Antibody Fv substitutions against a Pseudomonas prophage PssSM-02 protein

A phenylalanine on a loop, flanked by asparagine and aspartate, was the most distinctive residue of this site on the target, a protein from the Pseudomonas prophage PssSM-02. The binder was an antibody Fv. All structures and binding outcomes here were computed with a model that scores the interface, and none was measured.

Target sequence: MSFIVINTSNNFDPIHQMEFATVDEADAHAREIVTTQPQAVVRTAQLINTYTAKVTVTSKPVQIVPDSPAS

Starting design: VH: QVQLVQSGAEVKKPGASVKVSCKASGYTFTNSAINWVRQAPGQGLEWMGEINTSSDFLYYDEKFQGRVTMTRDTSISTAYMELSRLRSDDTAVYYCARAIEEDGHAMDYWGQGTTVTVSS VL: DIQMTQSPSFLSASVGDRVTITCRASQSVYKFLAWYQQKPEKAPKRLIYKASNLDSGVPSRFSGSGSGTEFTLTISSLQPEDFATYYCQQYLKYPPTFGQGTKLEIK

Computed backbone of the complex, before any changes:
Amino acid sequence: MSFIVINTSNNFDPIHQMEFATVDEADAHAREIVTTQPQAVVRTAQLINTYTAKVTVTSKPVQIVPDSPAS
Amino acid sequence: QVQLVQSGAEVKKPGASVKVSCKASGYTFTNSAINWVRQAPGQGLEWMGEINTSSDFLYYDEKFQGRVTMTRDTSISTAYMELSRLRSDDTAVYYCARAIEEDGHAMDYWGQGTTVTVSS
Amino acid sequence: DIQMTQSPSFLSASVGDRVTITCRASQSVYKFLAWYQQKPEKAPKRLIYKASNLDSGVPSRFSGSGSGTEFTLTISSLQPEDFATYYCQQYLKYPPTFGQGTKLEIK
Repeated sequence: MSFIVINTSNNFDPIHQMEFATVDEADAHAREIVTTQPQAVVRTAQLINTYTAKVTVTSKPVQIVPDSPAS
Repeated sequence: QVQLVQSGAEVKKPGASVKVSCKASGYTFTNSAINWVRQAPGQGLEWMGEINTSSDFLYYDEKFQGRVTMTRDTSISTAYMELSRLRSDDTAVYYCARAIEEDGHAMDYWGQGTTVTVSS
Repeated sequence: DIQMTQSPSFLSASVGDRVTITCRASQSVYKFLAWYQQKPEKAPKRLIYKASNLDSGVPSRFSGSGSGTEFTLTISSLQPEDFATYYCQQYLKYPPTFGQGTKLEIK
């Protein structure tokens, strides 16, 4: 999946959660949105990269320490 | 806790208007859209429209165009729905419901409902 | 508008039963389908969004599946508090539309 549709007029549009394999599919959805919402500004885009990260979290048991000197 | 609290029950005559309020708390109001859904006695759910709380986006179901007005006041985290030229088949419970960006328009929290009775 | 049709409209079942409710869309809604539970004189409560994502606090006996035009809500072991009316709703396209509801009663 490499194409997306952006409805800049409605950030809650569920179309933002979709990815399309072809530009033709994305274009068809974009045209439909503008047809039903004539004042909407809609864009199509091609995705270039997906970025992920691995985060390593380390932990050590908390040691029971003697009572500290009076502070 | 997310909470939507609606104004109280209304009794109206045919031809009148009604304005229902929906006050949100427990979240940032401008991160949501407010939907309005009604339910006539013994009937199913009927979507009326949606108002975005952070932009000018607004959509009314065709059945209500010309009679419904949805507004909001972000300074008090409140949405409003006004229905004019009431008739007896507008008797229903009216709900407001929140939609958030992650879930799209799937309404996650609902108000308690406002009963509107239209009778002669 | 996308028409949503639930079946059955009425269902009688016993505590402990496995129950399946179906919802059909007149055109593809991909995964943008929610399920709601409504008890008498109460607001609807969302159970599931995106066809299969269980909301926080919803018991694991509830599950949703499907995509495109066919969706199911399943209750694996019916409990007394599950007797209610259930609605599906598509939310891909404006206007969002609800199914007609399925009333689930005690046998």

Numbering ran sequentially along each chain, not by an antibody scheme. At the start, heavy-chain A33, N52, E101 and H105 surrounded that phenylalanine, target F12, while heavy-chain F57 and Y59 lay against target Q37. Light-chain Y30 and F32 together covered target P14, Q17, M18 and H29. Light-chain K93 formed a salt bridge with target E32, and light-chain Y94 hydrogen-bonded to target N10. Each step was compared with the baseline, the best design up to that point.

Step 1. Heavy-chain S32->Q, in CDR-H1, left predicted affinity about the same and was not kept. The serine had only grazed target F12. The glutamine could not be placed reliably, so there were no new contacts to interpret.

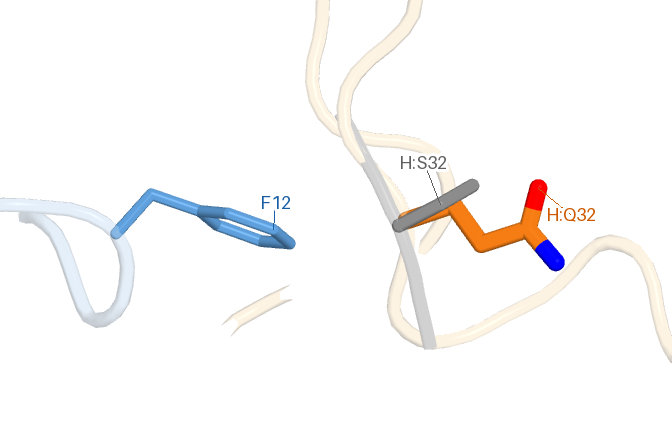
Heavy-chain S32->Q is shown near target F12, with the old side chain gray, the new one orange and the target blue. Each close-up shows one of several predicted models, with close polar atoms joined by dashes; the discussion ignores those that don't recur across predictions.

Step 2. Heavy-chain G104->A, in CDR-H3, was predicted to be helpful and entered the baseline. Glycine had made only glancing contact with target F12 and Q17, whereas alanine rested against target P14. Heavy-chain E101 also gained contact with target N11. The added methyl probably supplied a small nonpolar surface suited to the proline ring, and it may have stiffened the loop.

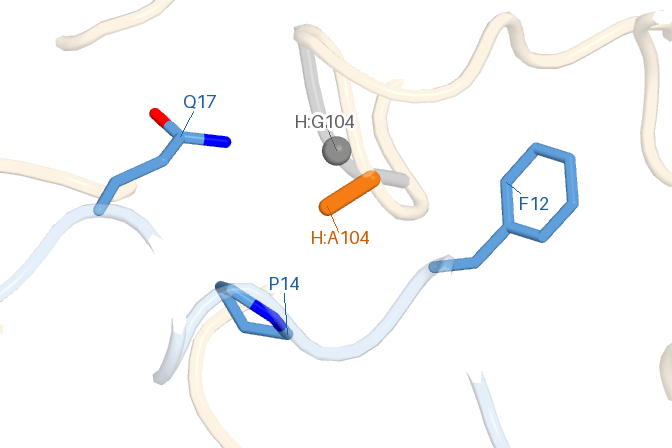
Heavy-chain G104->A is shown with target F12, P14 and Q17.

Step 3. With light-chain K93->Y, in CDR-L3, the design was expected to be a weaker binder, so lysine stayed. Both side chains lay against target E32, and light-chain L92 even gained contact with target P14. The likely cost was the loss of a positive charge beside the glutamate.

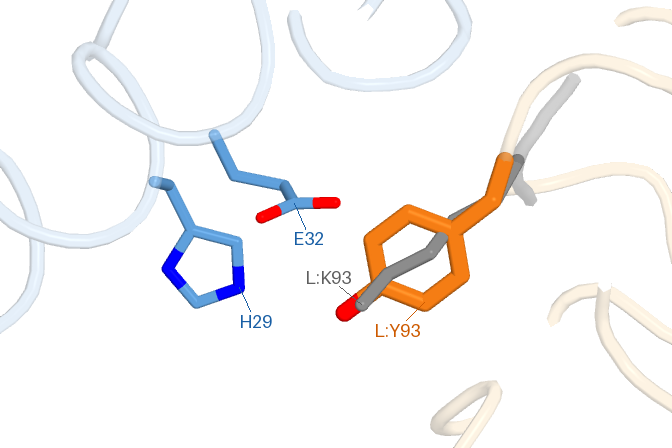
Light-chain K93->Y is shown with target H29 and E32.

Step 4. Light-chain Y94->Q, also in CDR-L3, was inferior by the score and was dropped. Tyrosine had hydrogen-bonded to target N10 while leaning on target Q37. Glutamine offered a hydrogen bond to Q37 instead, which apparently did not make up for the ring's packing and the link to N10.

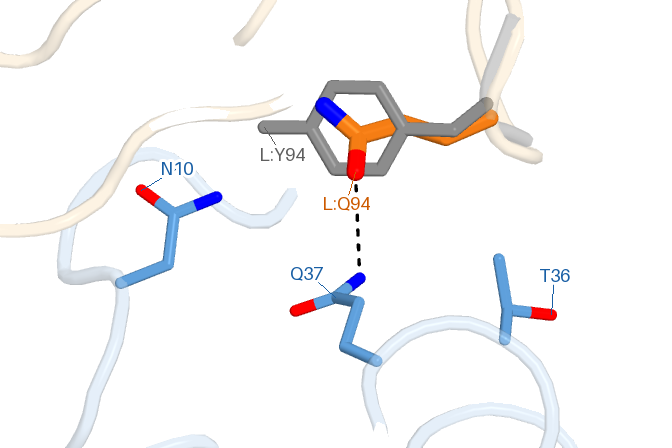
Light-chain Y94->Q appears beside target N10, T36 and Q37.

Step 5. Heavy-chain A33->F / heavy-chain I100->V / light-chain K93->R made the design far less likely to bind, by the model, and the baseline stood. In the heavy chain, A33 had sat against target F12 and I100 had brushed it, while light-chain K93 had met target E32. The variant gave no dependable structure. A phenyl ring replacing a methyl could have crowded F12, but no single substitution could be blamed.

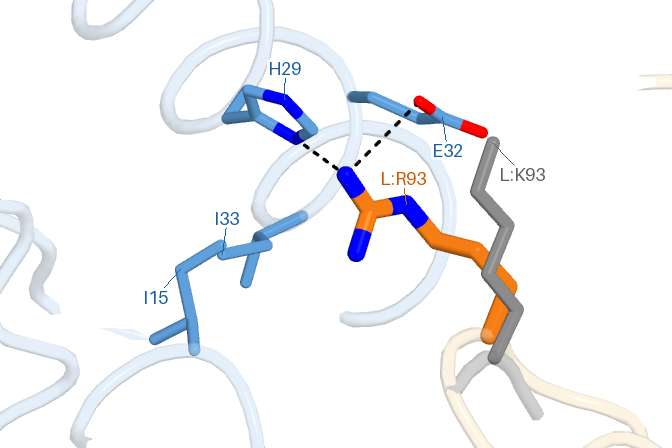
Light-chain K93->R is shown with target I15, H29, E32 and I33.

Step 6. Predicted affinity was higher with heavy-chain N52->L, in CDR-H2, which was carried forward. Asparagine had hydrogen-bonded to target N11 and touched target F12. Leucine gave up that bond but packed against target N10 and F12, and heavy-chain E101 took over as a hydrogen-bond partner for N11. A nonpolar side chain of similar size plausibly suited the aromatic ring better, at little polar cost.

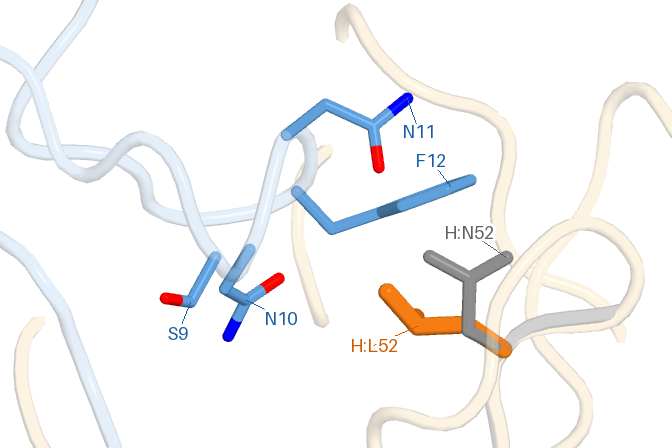
Heavy-chain N52->L is shown with target S9, N10, N11 and F12.

Step 7. Heavy-chain F57->H, in CDR-H2, was predicted to be harmful and was set aside. Phenylalanine had spanned target N10 and Q37. Histidine instead lay against target S9 and hydrogen-bonded to its backbone, while heavy-chain Y59 gained packing and a hydrogen bond with target N10. These gains seemed to be worth less than a phenyl ring spread across the two amide-bearing residues.

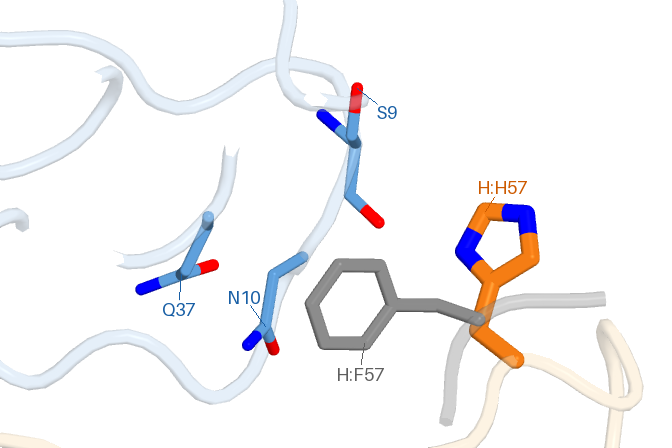
Heavy-chain F57->H appears with target S9, N10 and Q37.

Step 8. The heavy-chain combination S32->Y / L52->I / F57->I was far inferior by the score and was discarded. S32 had only skimmed the target, but L52 had covered target N10 and F12, and F57 target N10 and Q37. The model found no trustworthy arrangement for the variant. Reshaping both CDR-H2 contacts with beta-branched side chains may have spoiled the fit, though the bulky tyrosine could also have contributed.

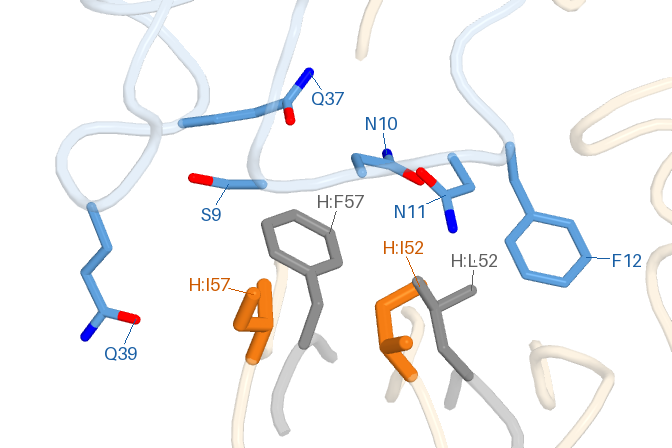
Heavy-chain L52->I / F57->I is shown with target S9, N10, N11, F12, Q37 and Q39.

Step 9. Heavy-chain L52->Y alone gave a much lower predicted affinity, and leucine remained. Leucine had fitted against target N10 and F12, whereas the tyrosine's position was uncertain. Since both asparagine and leucine had been accommodated here, the space was probably too tight for a large ring.

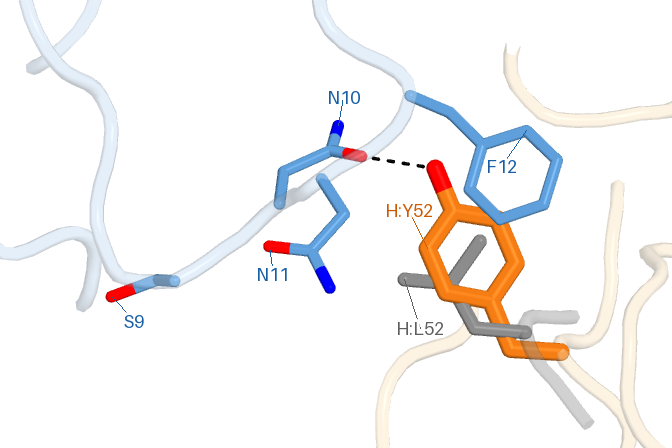
Heavy-chain L52->Y appears beside target S9, N10, N11 and F12.

Step 10. The variant with heavy-chain N31->D / heavy-chain L58->I / light-chain L92->F was expected to be a stronger binder and became the baseline. In CDR-L3, leucine had scarcely reached target P14 and M18, but phenylalanine settled against target I15, M18 and H29. Heavy-chain position 31 stayed at the fringe of target F12, and heavy-chain position 58 acquired a faint contact with target Q39. A larger ring on a mostly nonpolar patch was the likeliest explanation, although it was not tested alone.

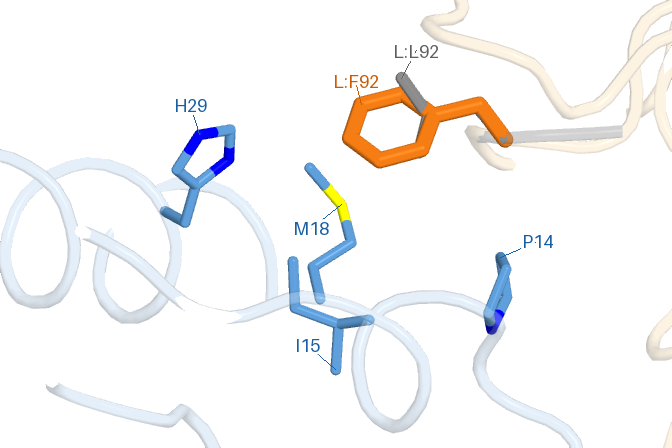
Light-chain L92->F is shown with target P14, I15, M18 and H29.

Step 11. Heavy-chain I58->L / heavy-chain I100->T / light-chain F92->L lowered predicted affinity and was not adopted. Light-chain position 92 withdrew from its packing against target I15, M18 and H29 to a marginal touch on P14 and M18. Heavy-chain position 58 lost its faint contact with target Q39, and heavy-chain position 100 still only grazed target F12. This fitted a role for the light-chain phenylalanine, again without isolating it.

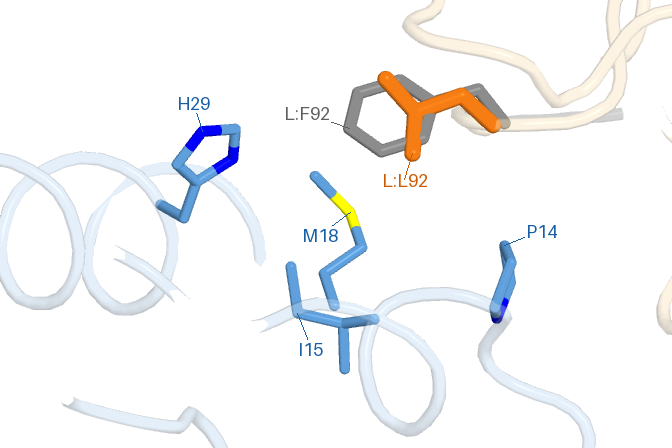
Light-chain F92->L is shown with target P14, I15, M18 and H29.

Step 12. Light-chain K31->T, in CDR-L1, was predicted to be harmless but no improvement, so the baseline was unchanged. Neither residue engaged the target consistently. Light-chain F92 lost its contact with target I15, suggesting that this part of its packing was dispensable.

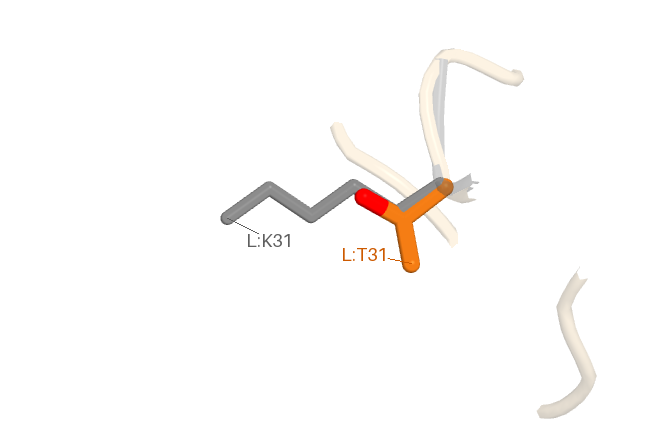
Light-chain K31->T is shown with no target residue close enough to draw.

Step 13. Light-chain N53->T, in CDR-L2, was about level by the score and was not retained. The position had no lasting contact with the target before or after. Nearby light-chain K50 lost its hydrogen bond to target Q17, so that bond seemed to contribute little.

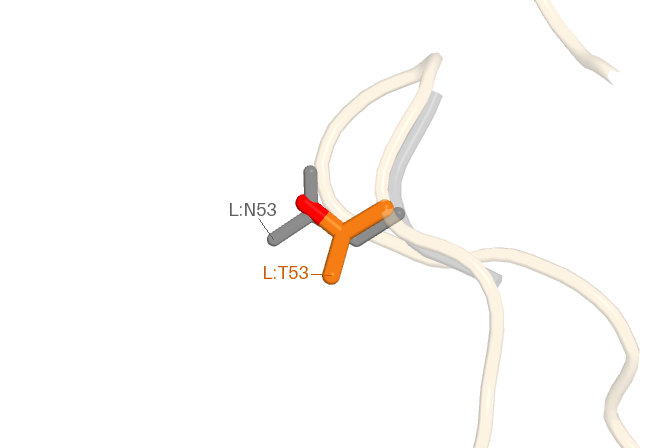
Light-chain N53->T appears without target residues, none being within drawing range.

Step 14. Light-chain Y94->W was predicted to be very harmful, and tyrosine was kept. Tryptophan still lay against target Q37 but lacked the hydrogen bond to target N10. Light-chain Y30 also lost its bond to target H29, although heavy-chain H105 gained one to the backbone of target F12. Together with step 4, this suggested that the site needed a ring carrying a well-placed hydroxyl, with neither polarity nor aromatic bulk sufficient alone.

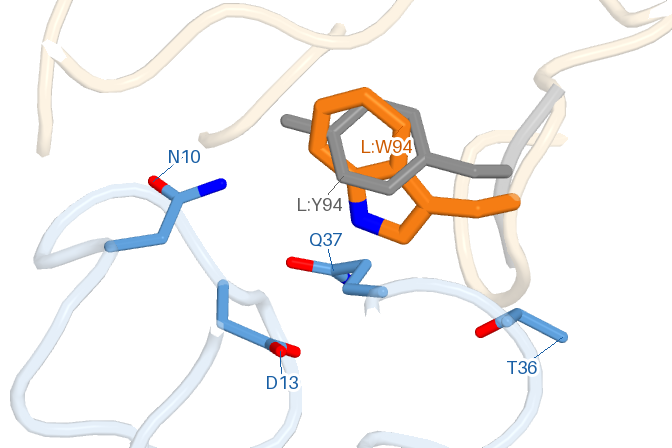
Light-chain Y94->W is shown with target N10, D13, T36 and Q37.

Step 15. With heavy-chain A99->T / light-chain D55->S / light-chain P96->L, the design was more likely to bind, by the model, and all three joined the baseline. Heavy-chain position 99, in CDR-H3, remained at the edge of target F12. The light-chain positions, in CDR-L2 and CDR-L3, had no persistent target contact either way, and light-chain F92 lost touch with target I15. The contacts did not explain the gain.

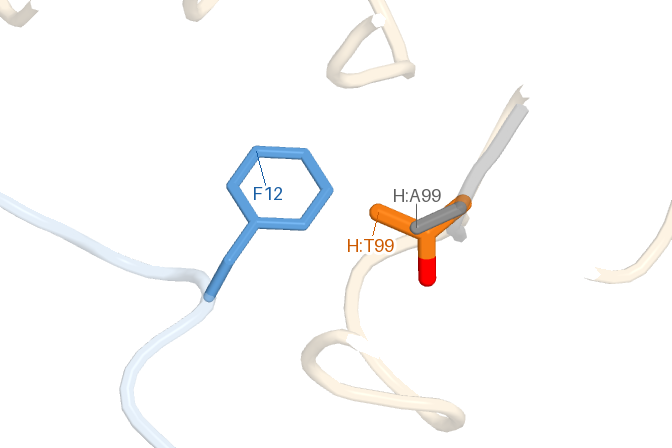
Heavy-chain A99->T appears near target F12.

Step 16. The heavy-chain reversion A104->G was inferior by the score, so alanine stayed. Removing the methyl traded packing against target P14 for fleeting contact with target F12 and Q17. The backbone hydrogen bond from heavy-chain E102 to target Q17 also disappeared. This agreed with step 2 and suggested that alanine both covered the proline and helped position CDR-H3.

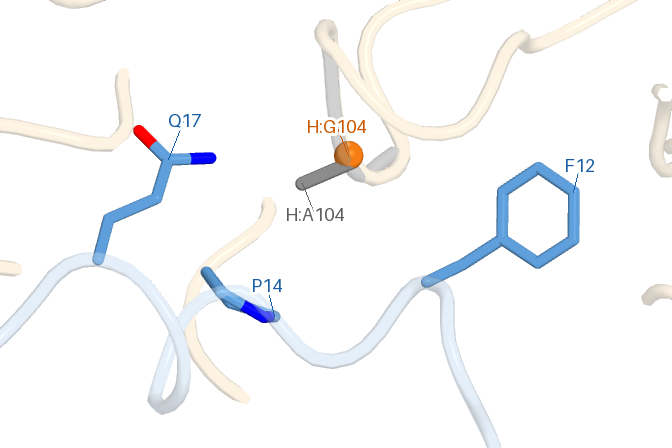
Heavy-chain A104->G is shown with target F12, P14 and Q17.

Step 17. Predicted affinity was essentially unchanged by heavy-chain I100->R, in CDR-H3, which was not taken up. Like isoleucine, arginine only brushed target F12. Tolerance of such a change in length and charge implied that this side chain did little at the interface.

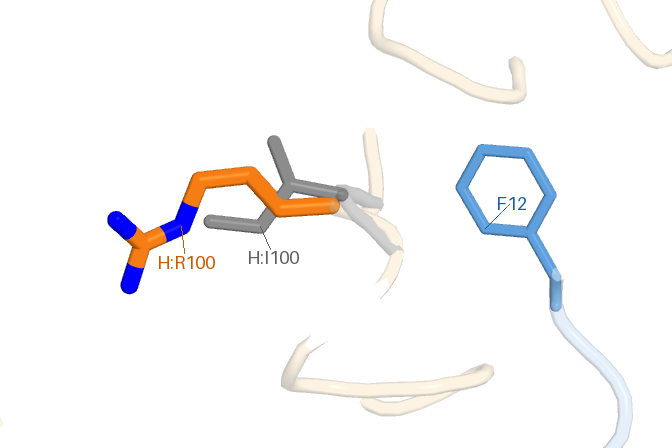
Heavy-chain I100->R is shown near target F12.

Step 18. Light-chain F32->V, in CDR-L1, was expected to give a weaker binder and was rejected. Phenylalanine had stretched across target P14, Q17 and M18, while valine reached only P14. Heavy-chain F57 also lost contact with target S9 and Q39. Valine was presumably too short to cover this surface, despite being nonpolar.

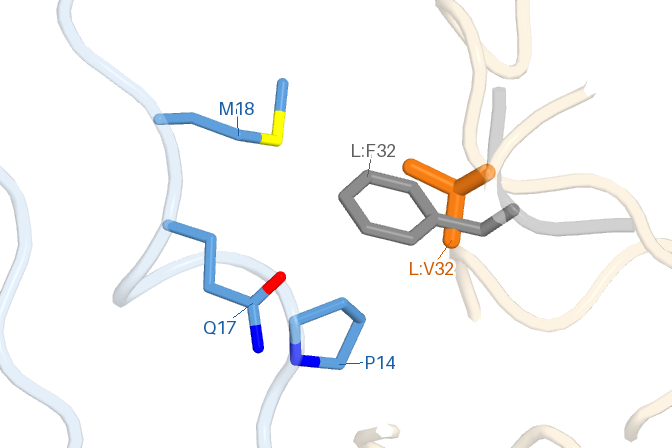
Light-chain F32->V appears with target P14, Q17 and M18.

The best design was the baseline set in step 15. It carried heavy-chain N31->D / N52->L / L58->I / A99->T / G104->A and light-chain D55->S / L92->F / P96->L. It was far superior to the start by the score, and its interface was predicted with moderate confidence.

Final design: VH: QVQLVQSGAEVKKPGASVKVSCKASGYTFTDSAINWVRQAPGQGLEWMGEILTSSDFIYYDEKFQGRVTMTRDTSISTAYMELSRLRSDDTAVYYCARTIEEDAHAMDYWGQGTTVTVSS VL: DIQMTQSPSFLSASVGDRVTITCRASQSVYKFLAWYQQKPEKAPKRLIYKASNLSSGVPSRFSGSGSGTEFTLTISSLQPEDFATYYCQQYFKYPLTFGQGTKLEIK

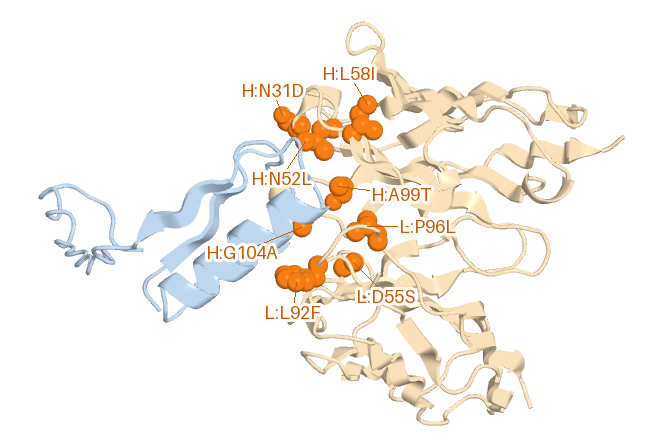
The whole final complex is shown with the target pale blue, the binder pale orange and the side chains that differ from the start as orange spheres.

For this target, the predictions favored compact nonpolar side chains around its F12 and P14. Leucine at heavy-chain 52 and alanine at heavy-chain 104 each had support from single substitutions, and heavy-chain A33 and H105 completed the surroundings of F12. On the flanks, the predictions favored aromatic rings: phenylalanine at heavy-chain 57 across target N10 and Q37, at light-chain 32 across target P14, Q17 and M18, and, less certainly, at light-chain 92 against target M18. The preferred polar partners were tyrosine at light-chain 94, hydrogen-bonded to target N10, and lysine at light-chain 93, salt-bridged to target E32 in the final model. Heavy-chain 100 and light-chain 31 and 53 tolerated the single substitutions tried. The changes to avoid, by the model, were a bulky ring at heavy-chain 52, glycine at heavy-chain 104, smaller replacements for the flanking phenylalanines, loss of the positive charge facing target E32, and replacements for light-chain Y94 that gave up its bond to target N10.